Nanobody design against a Desertifilum S1 peptidase

The target is Peptidase S1 from Desertifilum, or possibly one domain of it.

Target sequence: MIQQLWSKSVLAIAIATLSTTPLLAQTANFEGLSLATGFRRASASGNTGGSVSLSTIANTDRYNNFCIGYGGTNPDHIIELQNNFPSLRFRVNTPNEATLVIQGPDGMRCVTSTTMNPNTVLEDTNWPSGSYRVWVGSKDAGDRFRYNLVVQER

Starting nanobody: QVQLVETGGGLVQAGGSLRLSCVASGGTFNIPIMGWFRQAPGKERDFVAGIFLERGITYYQDSVKGRFTISRDNAKNTVYLQMNSLKPEDTAVYYCKAVVPKSNIGYRQKEVWGRGTLVTVSS

In silico complex, binder last:
């Protein structure tokens, strides 16, 4: 039986452990959040600014919403949910027009600001615990503006 | 209820062009987003292009960028897809989609699809 990790002699045995860097390292442009039941409300600040179409992450989400907007290749925030949450609300606070793309263990959730949803609110049920990659996009490629991403228990 | 009707499909030789039209009718208003999807035989339906109708902001799948142009005519409630430099791999049924809000806070939306129009690109 192969022993643990590194101490097993040298022989590299393949430890190819290093090869795991991309899978183990989660890189985000801005601060992340780690949320447990009872947090009520948390926020993370960021900036838009990128020319990569967010449709490259997914065309549509689990409800067939368009996953569009522009941003970078790395997620802007990584949010760890320590528990399952029955309901969460995400909001992008900015006077500018934003989009929101969330990739989680159970798939995609996407929303775009509109005149009827100017703060890009996304409220959904049944959020399994795990890692959530979040992109906050702009409607125009390369458009740069500040935002505050707010997450609330509902 | 909003209805979508696509026209403009047909048979074209590689390198040729087609213009698809999607006319929206029957709805009362405020369709924020429309787009085109396509489905080739044996494949999943893929996004092609989308447009935010209020501001005319457009989005494209990478494989069609520079060849396809989505546009709108709000007076006619119509969205167009101009397809240039067509390739055999563009052969598919092209569907128009509209997203119709169900509420002011609506993350959950009603999707409306057209019947589709067949585009065949021969070599």
């Amino acid at each position: 039986m192969i022993q643990q990790l590194w101490s097993k002699s040298v022989l590299a045995i393949a430890i190819a452990t290093l090869s795991t860097t991309p899978l183990l390292a989660q890189t985000a442009n801005f601060e992340g959040l780690s949320l447990a039941t009872g947090f009520r409300r948390a926020s993370a600040s960021g900036n838009t600014g990128g020319s990569v179409s967010l449709s490259t992450i997914a065309n549509t989400d689990r409800y067939n919403n368009f996953c569009i907007g522009y941003g970078g290749t790395n997620p802007d925030h990584i949010i760890e949910l320590q528990n399952n949450f029955p309901s969460l609300r995400f909001r992008v606070n900015t006077p500018n027009e934003a989009t929101l793309v969330i990739q989680g263990p159970d798939g995609m959730r996407c929303v775009t600001s509109t005149t009827m949803n100017p703060n890009t609110v996304l409220e959904d049920t049944n959020w399994p615990s795990g890692s959530y990659r979040v992109w906050v996009g702009s409607k125009d490629a390369g458009d740069r503006f500040r935002y505050n991403l707010v997450v609330q228990e509902r | 209820q909003v209805q979508l009707v696509e026209t403009g499909g047909g048979l074209v030789q590689a390198g040729g062009s087609l213009r698809l039209s999607c006319v929206a009718s029957g709805g009362t208003f405020n369709i924020p987003i429309m787009g085109w999807f396509r489905q080739a035989p044996g494949k999943e339906r893929d996004f092609v292009a989308g447009i935010f109708l209020e501001r005319g902001i457009t989005y494209y799948q990478d494989s069609v960028k520079g060849r396809f142009t989505i546009s709108r005519d709000n007076a006619k409630n119509t969205v167009y897809l101009q397809m240039n430099s067509l390739k055999p791999e563009d052969t598919a049924v092209y569907y128009c989609k509209a997203v119709v809000p169900k509420s002011n806070i609506g993350y959950r939306q009603k999707e409306v699809w057209g019947r589709g129009t067949l585009v065949t690109v021969s070599s």

The target site combines loops, which carry Tyr63, Phe66 and Ile68, with strands that carry Arg109 and Leu122 to Asp124. Charged Glu97, Lys139 and Asp140 also line it. Numbering is sequential along each chain, with no antibody scheme. All structures and outcomes here are model-based predictions, untested by experiment.

Mutated residues always belong to the nanobody. Each design is built on and compared with the reference, the best design so far, initially the starting nanobody.

1. Leucine goes in place of Met34 (CDR1) and tyrosine in place of Glu54 (CDR2). The old residues only graze target Phe66 and Thr115, respectively. Under these mutations, the interface is predicted to weaken, and the reference stays. The design has no reliable pose, and such faint original contacts do not explain the loss.

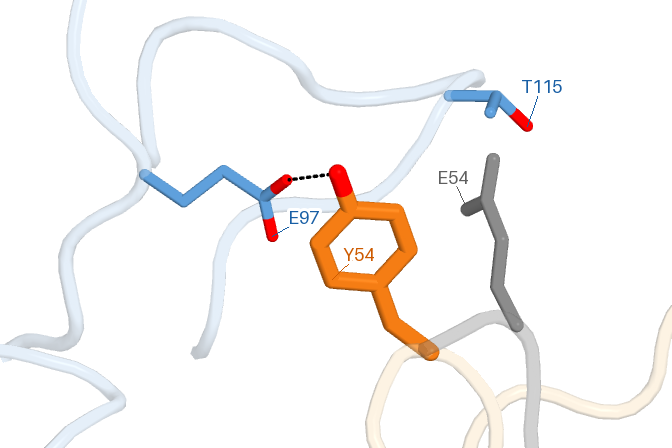
Tyrosine in place of Glu54 near target Glu97 and Thr115, with the old side chain gray, the new one orange and target residues blue. In every panel, a dashed line is a polar contact in that particular model; only those that persist from model to model count as bonds in the text.

2. This design has tyrosine in place of Pro32, leucine in place of Ile33 and methionine in place of Tyr107. The old CDR1 pair rests on target Thr114 and Phe66. Tyr107, in CDR3, hydrogen-bonds to target Asp61 and lies against Tyr63, Arg109 to Val111, Leu122 and Asp124. The takeaway: predicted binding improves, and this becomes the reference. Tyr32 and Leu33 keep the same partners. Met107 gives up target Asp61, Cys110 and Val111 but retains the rest, including a backbone hydrogen bond to Asn65. Nanobody Ile105 gains target Val121, while nanobody Arg108 loses its salt bridge to Asp124. Flexible methionine may fit better, though no mutation is isolated.

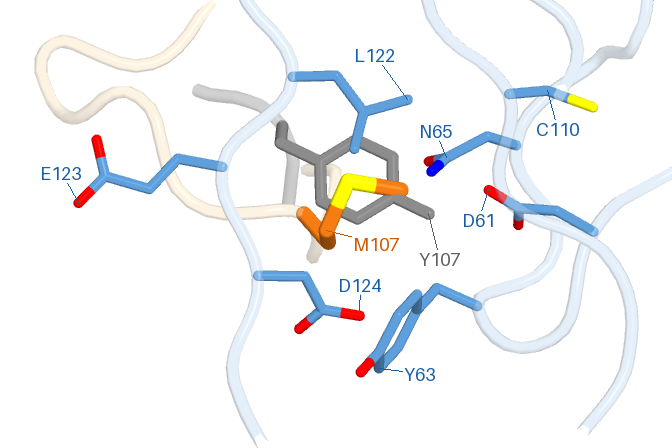
Methionine in place of Tyr107, with target Asp61, Tyr63, Asn65, Cys110 and Leu122 to Asp124.

3. CDR2 takes aspartate in place of Phe52 and valine in place of Ile57. Phe52 now only brushes target Glu97 and Lys139, while Ile57 leans on Lys139. The predicted outcome is a large gain of affinity, and both mutations carry forward. Both new side chains make only faint contact, but nanobody Arg55 gains a hydrogen bond to the target Lys139 backbone, and framework Phe37 and Phe47 reach target Asn64 and Thr60. Less bulk may let the nanobody seat more closely.

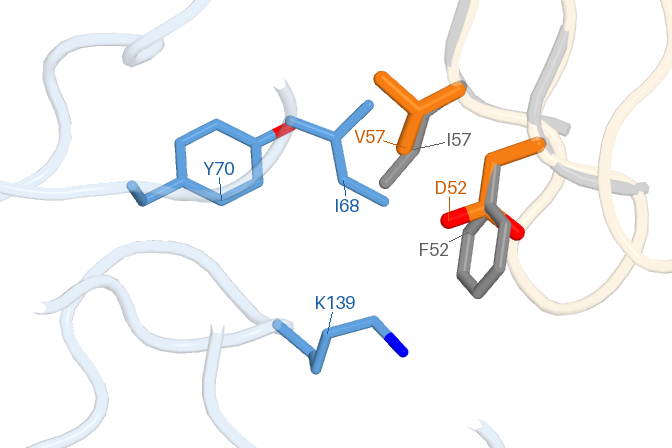
Valine in place of Ile57 and aspartate in place of Phe52 near target Ile68, Tyr70 and Lys139, with the old binder laid onto the new pose.

4. Valine goes in place of Arg55 and arginine in place of Lys102. Arg55 forms salt bridges with target Glu97 and Asp140, despite the like charge of nearby Lys139. Lys102 bonds through its backbone to target Asn117. With this pair, the modelled interface becomes much weaker, and the reference stands. No dependable pose emerges. Valine cannot form salt bridges, a likely cause, although Arg102 may contribute.

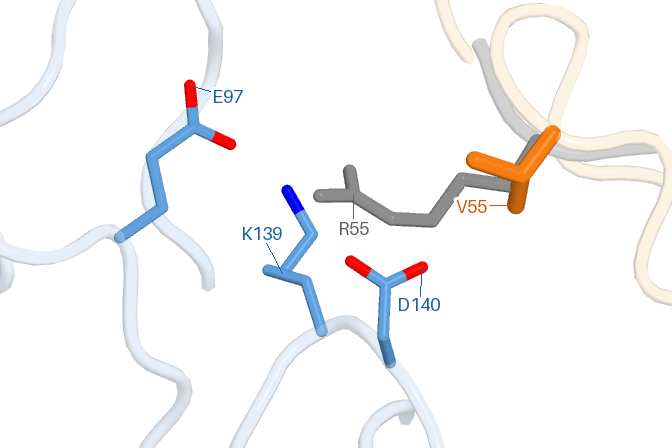
Valine in place of Arg55, laid onto the earlier pose, with target Glu97, Lys139 and Asp140.

5. This design has serine in place of Tyr59 and valine in place of Ile105. Tyr59 (CDR2) rests on target Ser55 and Ile68, and Ile105 (CDR3) on target Val121 and Glu123. The takeaway: predicted binding deteriorates sharply, so neither is kept. The pose is uncertain. Serine removes a whole ring from the interface, plausibly costing more than valine's loss of one carbon.

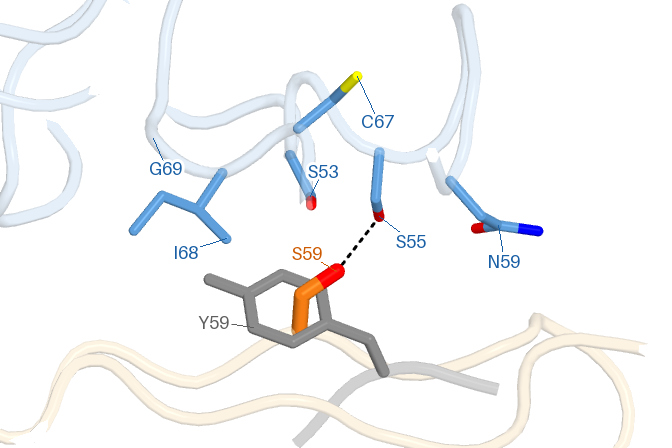
Serine in place of Tyr59, with target Ser53, Ser55, Asn59 and Cys67 to Gly69.

6. Threonine goes in place of Lys102, whose backbone bonds to target Asn117, and valine again in place of Ile105, which contacts target Val121 and Glu123. The predicted outcome is a gain of affinity, giving a new reference. Thr102 only skims target Met116 and Asn117, and nanobody Arg55 loses its bond to the Lys139 backbone. Val105 keeps both partners and adds a backbone-to-backbone hydrogen bond with target Glu123. This strand-like pairing may explain the gain, and valine's acceptability here points to Ser59 as the trouble in design 5.

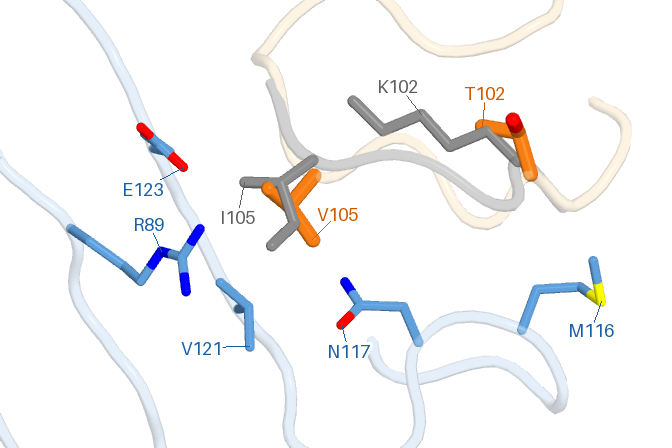
Valine in place of Ile105 and threonine in place of Lys102, with target Arg89, Met116, Asn117, Val121 and Glu123.

7. The mutations are asparagine in place of Asp52, glutamine in place of Pro101 and asparagine in place of Thr102. Pro101 sits on target Thr114 and Met116, while the other two make marginal contacts. Under these mutations, the interface is expected to become far weaker, and the reference is unchanged. Gln101 keeps proline's partners, but nanobody Val105 and Met107 lose their backbone bonds to target Glu123 and Asn65, and nanobody Tyr59 leaves target Ser55. Proline's rigidity may have been holding CDR3 in shape.

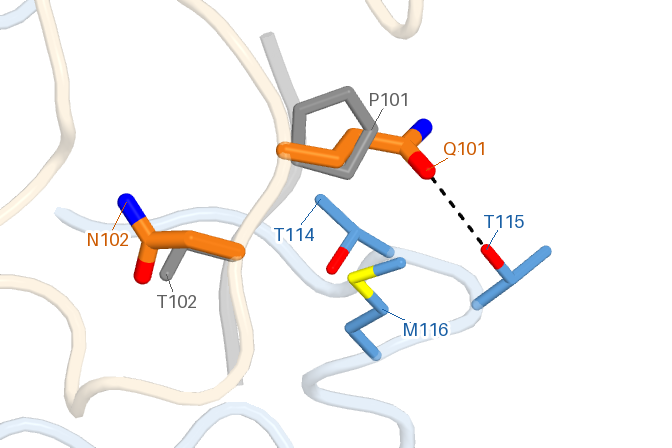
Glutamine in place of Pro101 and asparagine in place of Thr102, with target Thr114 to Met116.

8. Tryptophan goes in place of both Ser103, which grazes target Met116, and Met107, which lies against target Tyr63, Arg109, Leu122 and Asp124. The takeaway: computed binding deteriorates greatly, and the reference holds. Trp103 finds no stable partner. Trp107 contacts target Leu122 and Glu123 but abandons Tyr63, Asn65, Arg109 and Asp124, and nanobody Val105 loses its hold on Val121 and Glu123. The added bulk probably displaces CDR3, outweighing a new salt bridge between nanobody Glu54 and target Lys139.

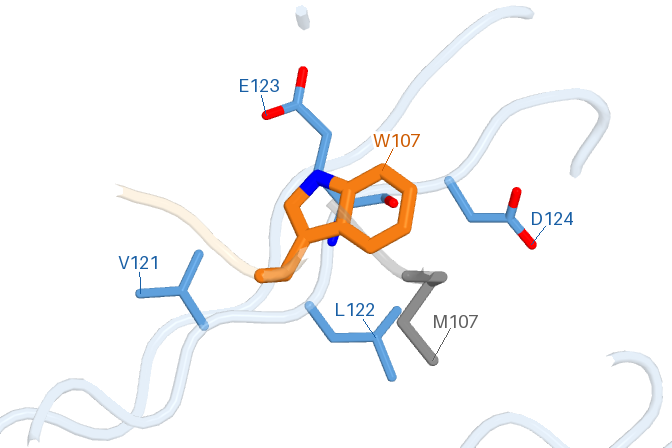
Tryptophan in place of Met107 near target Val121 to Asp124, with the old binder laid onto the new pose.

9. This design has phenylalanine in place of Tyr59, which covers target Ser55 and Ile68, and alanine in place of Val99, which touches target Phe66. The predicted outcome is a gain of affinity, and the design becomes the reference. Ala99 has no steady contact, while Phe59 keeps both partners and adds target Phe66. A ring without a hydroxyl may settle better into this largely nonpolar patch.

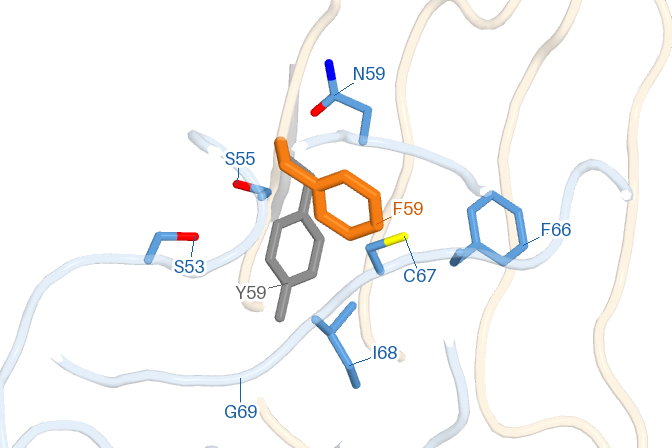
Phenylalanine in place of Tyr59, with target Ser53, Ser55, Asn59 and Phe66 to Gly69.

10. Tryptophan goes in place of Phe59, which contacts target Ser55, Phe66 and Ile68, and proline in place of Thr102, at the fringe of target Met116 and Asn117. Here the interface is predicted to weaken greatly, so both are dropped. Trp59 keeps the same partners, but CDR3 loses its backbone bonds to target Glu123 and Asn65, and nanobody Met107 leaves target Tyr63. Proline may distort the loop, or the larger ring may shift the nanobody.

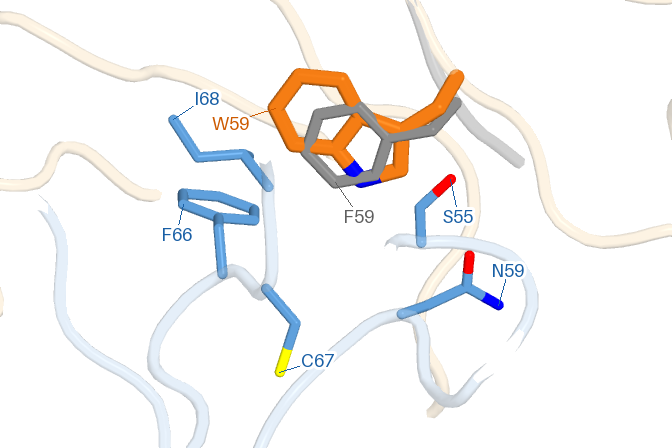
Tryptophan in place of Phe59, with target Ser55, Asn59 and Phe66 to Ile68.

11. The mutations are aspartate in place of Arg55, the partner of target Glu97, Lys139 and Asp140, and valine in place of Ser103, which brushes target Met116. The takeaway: predicted binding falls steeply, and the reference remains. No trustworthy pose is found. Aspartate would face two acidic groups, and together with design 4 this suggests that position 55 needs its positive charge.

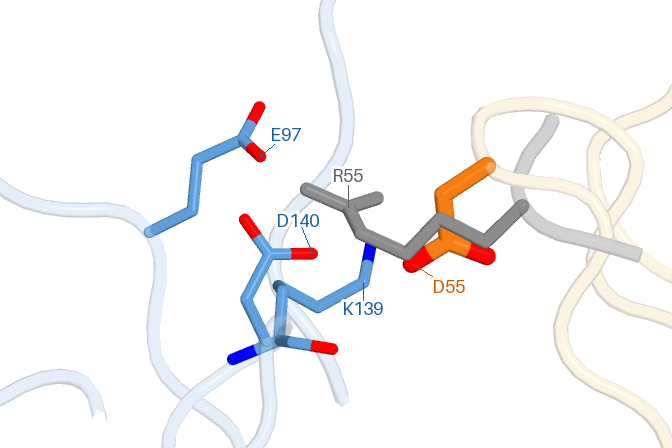
Aspartate in place of Arg55, with target Glu97, Lys139 and Asp140.

12. Tyrosine goes in place of Phe59, which lies on target Ser55, Phe66 and Ile68, and proline in place of Ser103, which skims target Met116. The predicted outcome is a loss of affinity, and neither is kept. Tyr59 misses target Phe66, as does nanobody Lys97, although Ala99 now reaches it. Pro103 has no lasting contact. This fits a preference for phenylalanine at 59, though proline may share the blame.

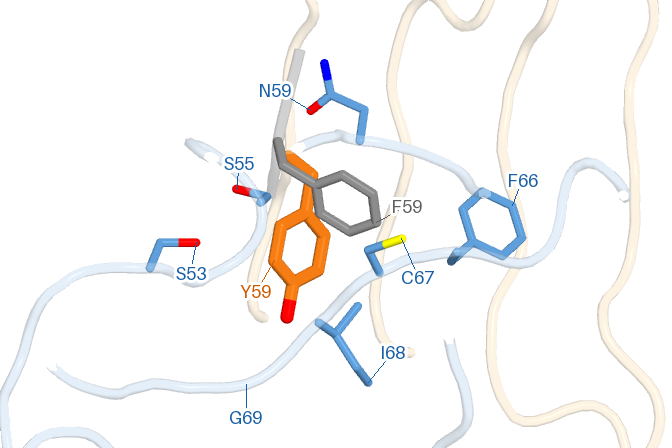
Tyrosine in place of Phe59, with target Ser53, Ser55, Asn59 and Phe66 to Gly69.

13. Phenylalanine goes in place of both Tyr32, which rests on target Thr112 and Thr114, and Val57, which grazes target Tyr70. Under these mutations, the modelled interface is about as strong as before, and the reference is retained. Phe32 keeps both threonines, suggesting that the hydroxyl is dispensable. Phe57 reaches target Ser53 and nanobody Trp113 reaches Asn64, perhaps offsetting the loss of Met107's backbone bond to target Asn65.

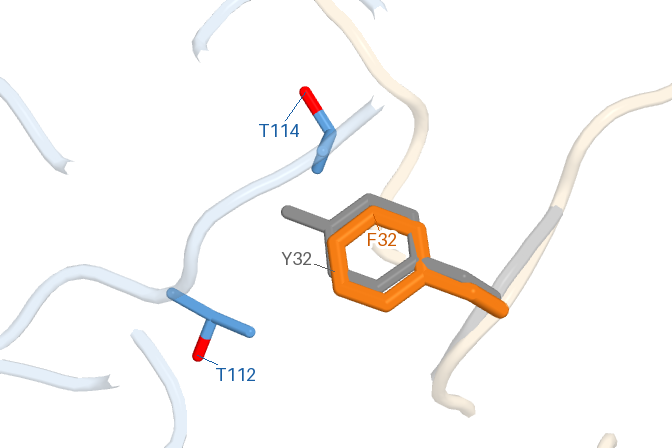
Phenylalanine in place of Tyr32, with target Thr112 and Thr114.

14. This design has glycine in place of Val105 and tyrosine in place of Arg108. Val105 contacts target Val121 and pairs with the Glu123 backbone, while Arg108 lies along target Tyr63. The takeaway: expected binding deteriorates heavily, leaving the reference in place. Both new residues make only glancing contacts, and nanobody Glu54's new bonds to target Thr115 and Lys139 do not compensate. Glycine removes a side chain and frees the backbone, which probably loosens CDR3.

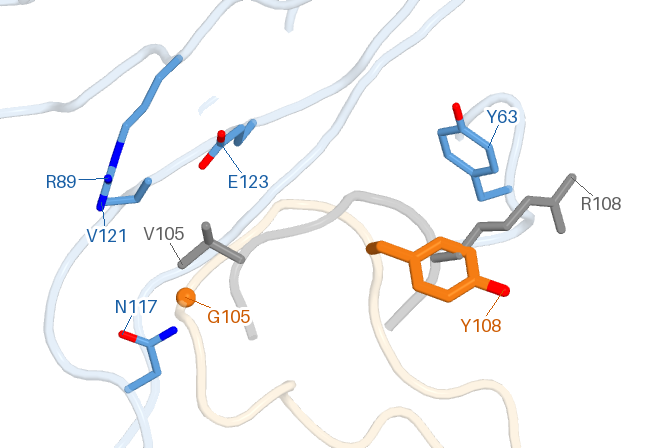
Glycine in place of Val105 and tyrosine in place of Arg108, with target Tyr63, Arg89, Asn117, Val121 and Glu123.

15. CDR1 takes lysine in place of Tyr32, valine in place of Leu33 and phenylalanine in place of Gly35. Tyr32 covers target Thr112 and Thr114, Leu33 meets target Phe66 and Ile68, and Gly35 just brushes Phe66. The predicted outcome is a large loss of affinity, and none is kept. Without a reliable pose the cause is open: lost packing at 32 and 33, or crowding of target Phe66 by the new ring, could each contribute.

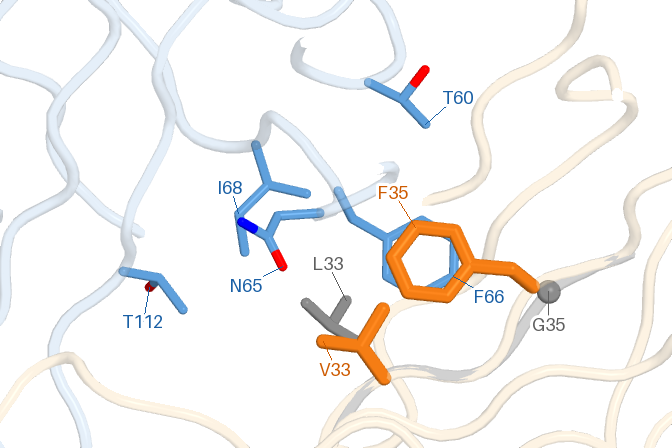
Valine in place of Leu33 and phenylalanine in place of Gly35, laid onto the earlier pose, with target Thr60, Asn65, Phe66, Ile68 and Thr112.

16. Arginine goes in place of Leu33, which contacts target Phe66 and Ile68, and threonine in place of Pro101, which contacts target Thr114 and Met116. Under this pair, the interface is predicted to become much weaker, and the reference stays. No convincing pose results. A charge probably suits the nonpolar patch poorly, and removing proline may relax CDR3, as suspected in design 7.

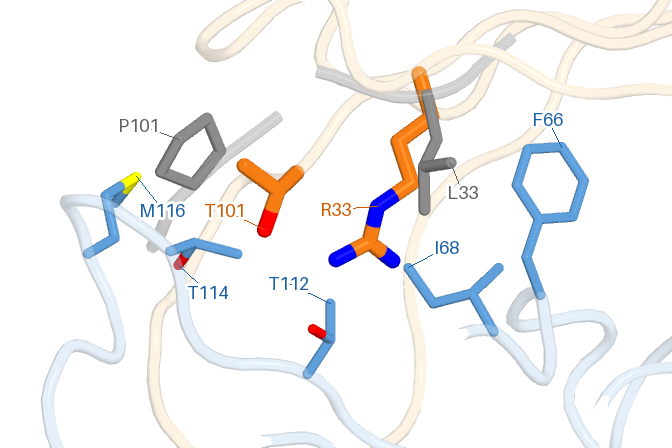
Arginine in place of Leu33 and threonine in place of Pro101, with target Phe66, Ile68, Thr112, Thr114 and Met116.

Design 9 is the best overall, with a confidently modelled interface and far better predicted binding than the start. It carries Tyr32, Leu33, Asp52, Val57, Phe59, Ala99, Thr102, Val105 and Met107.

Final sequence: QVQLVETGGGLVQAGGSLRLSCVASGGTFNIYLMGWFRQAPGKERDFVAGIDLERGVTFYQDSVKGRFTISRDNAKNTVYLQMNSLKPEDTAVYYCKAAVPTSNVGMRQKEVWGRGTLVTVSS

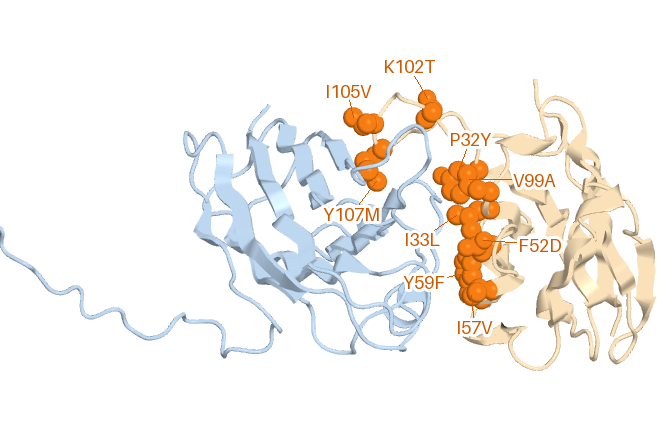
The final complex, with the target pale blue, the nanobody pale orange and side chains that differ from the start as orange spheres.

Because mutations come in groups, preferences at single positions are inferences. The predictions favor nonpolar cover for the patch around target Phe66 and Ile68, supplied by nanobody Leu33, Phe59 and framework Phe37 and Phe47. They favor arginine at 55 to bridge target Glu97 and Asp140, an aromatic ring at 32 over target Thr112 and Thr114, and modest side chains at 52 and 57.

In CDR3, they favor proline at 101 against target Thr114 and Met116, valine at 105 paired with the target Glu123 backbone, and methionine at 107 among target Tyr63, Arg109, Leu122 and Asp124. They disfavor valine or an acid at 55, a charge at 33, serine at 59, and tryptophan, glycine or extra prolines along the CDR3 stretch from 102 to 107, whose backbone hydrogen bonds appear worth preserving.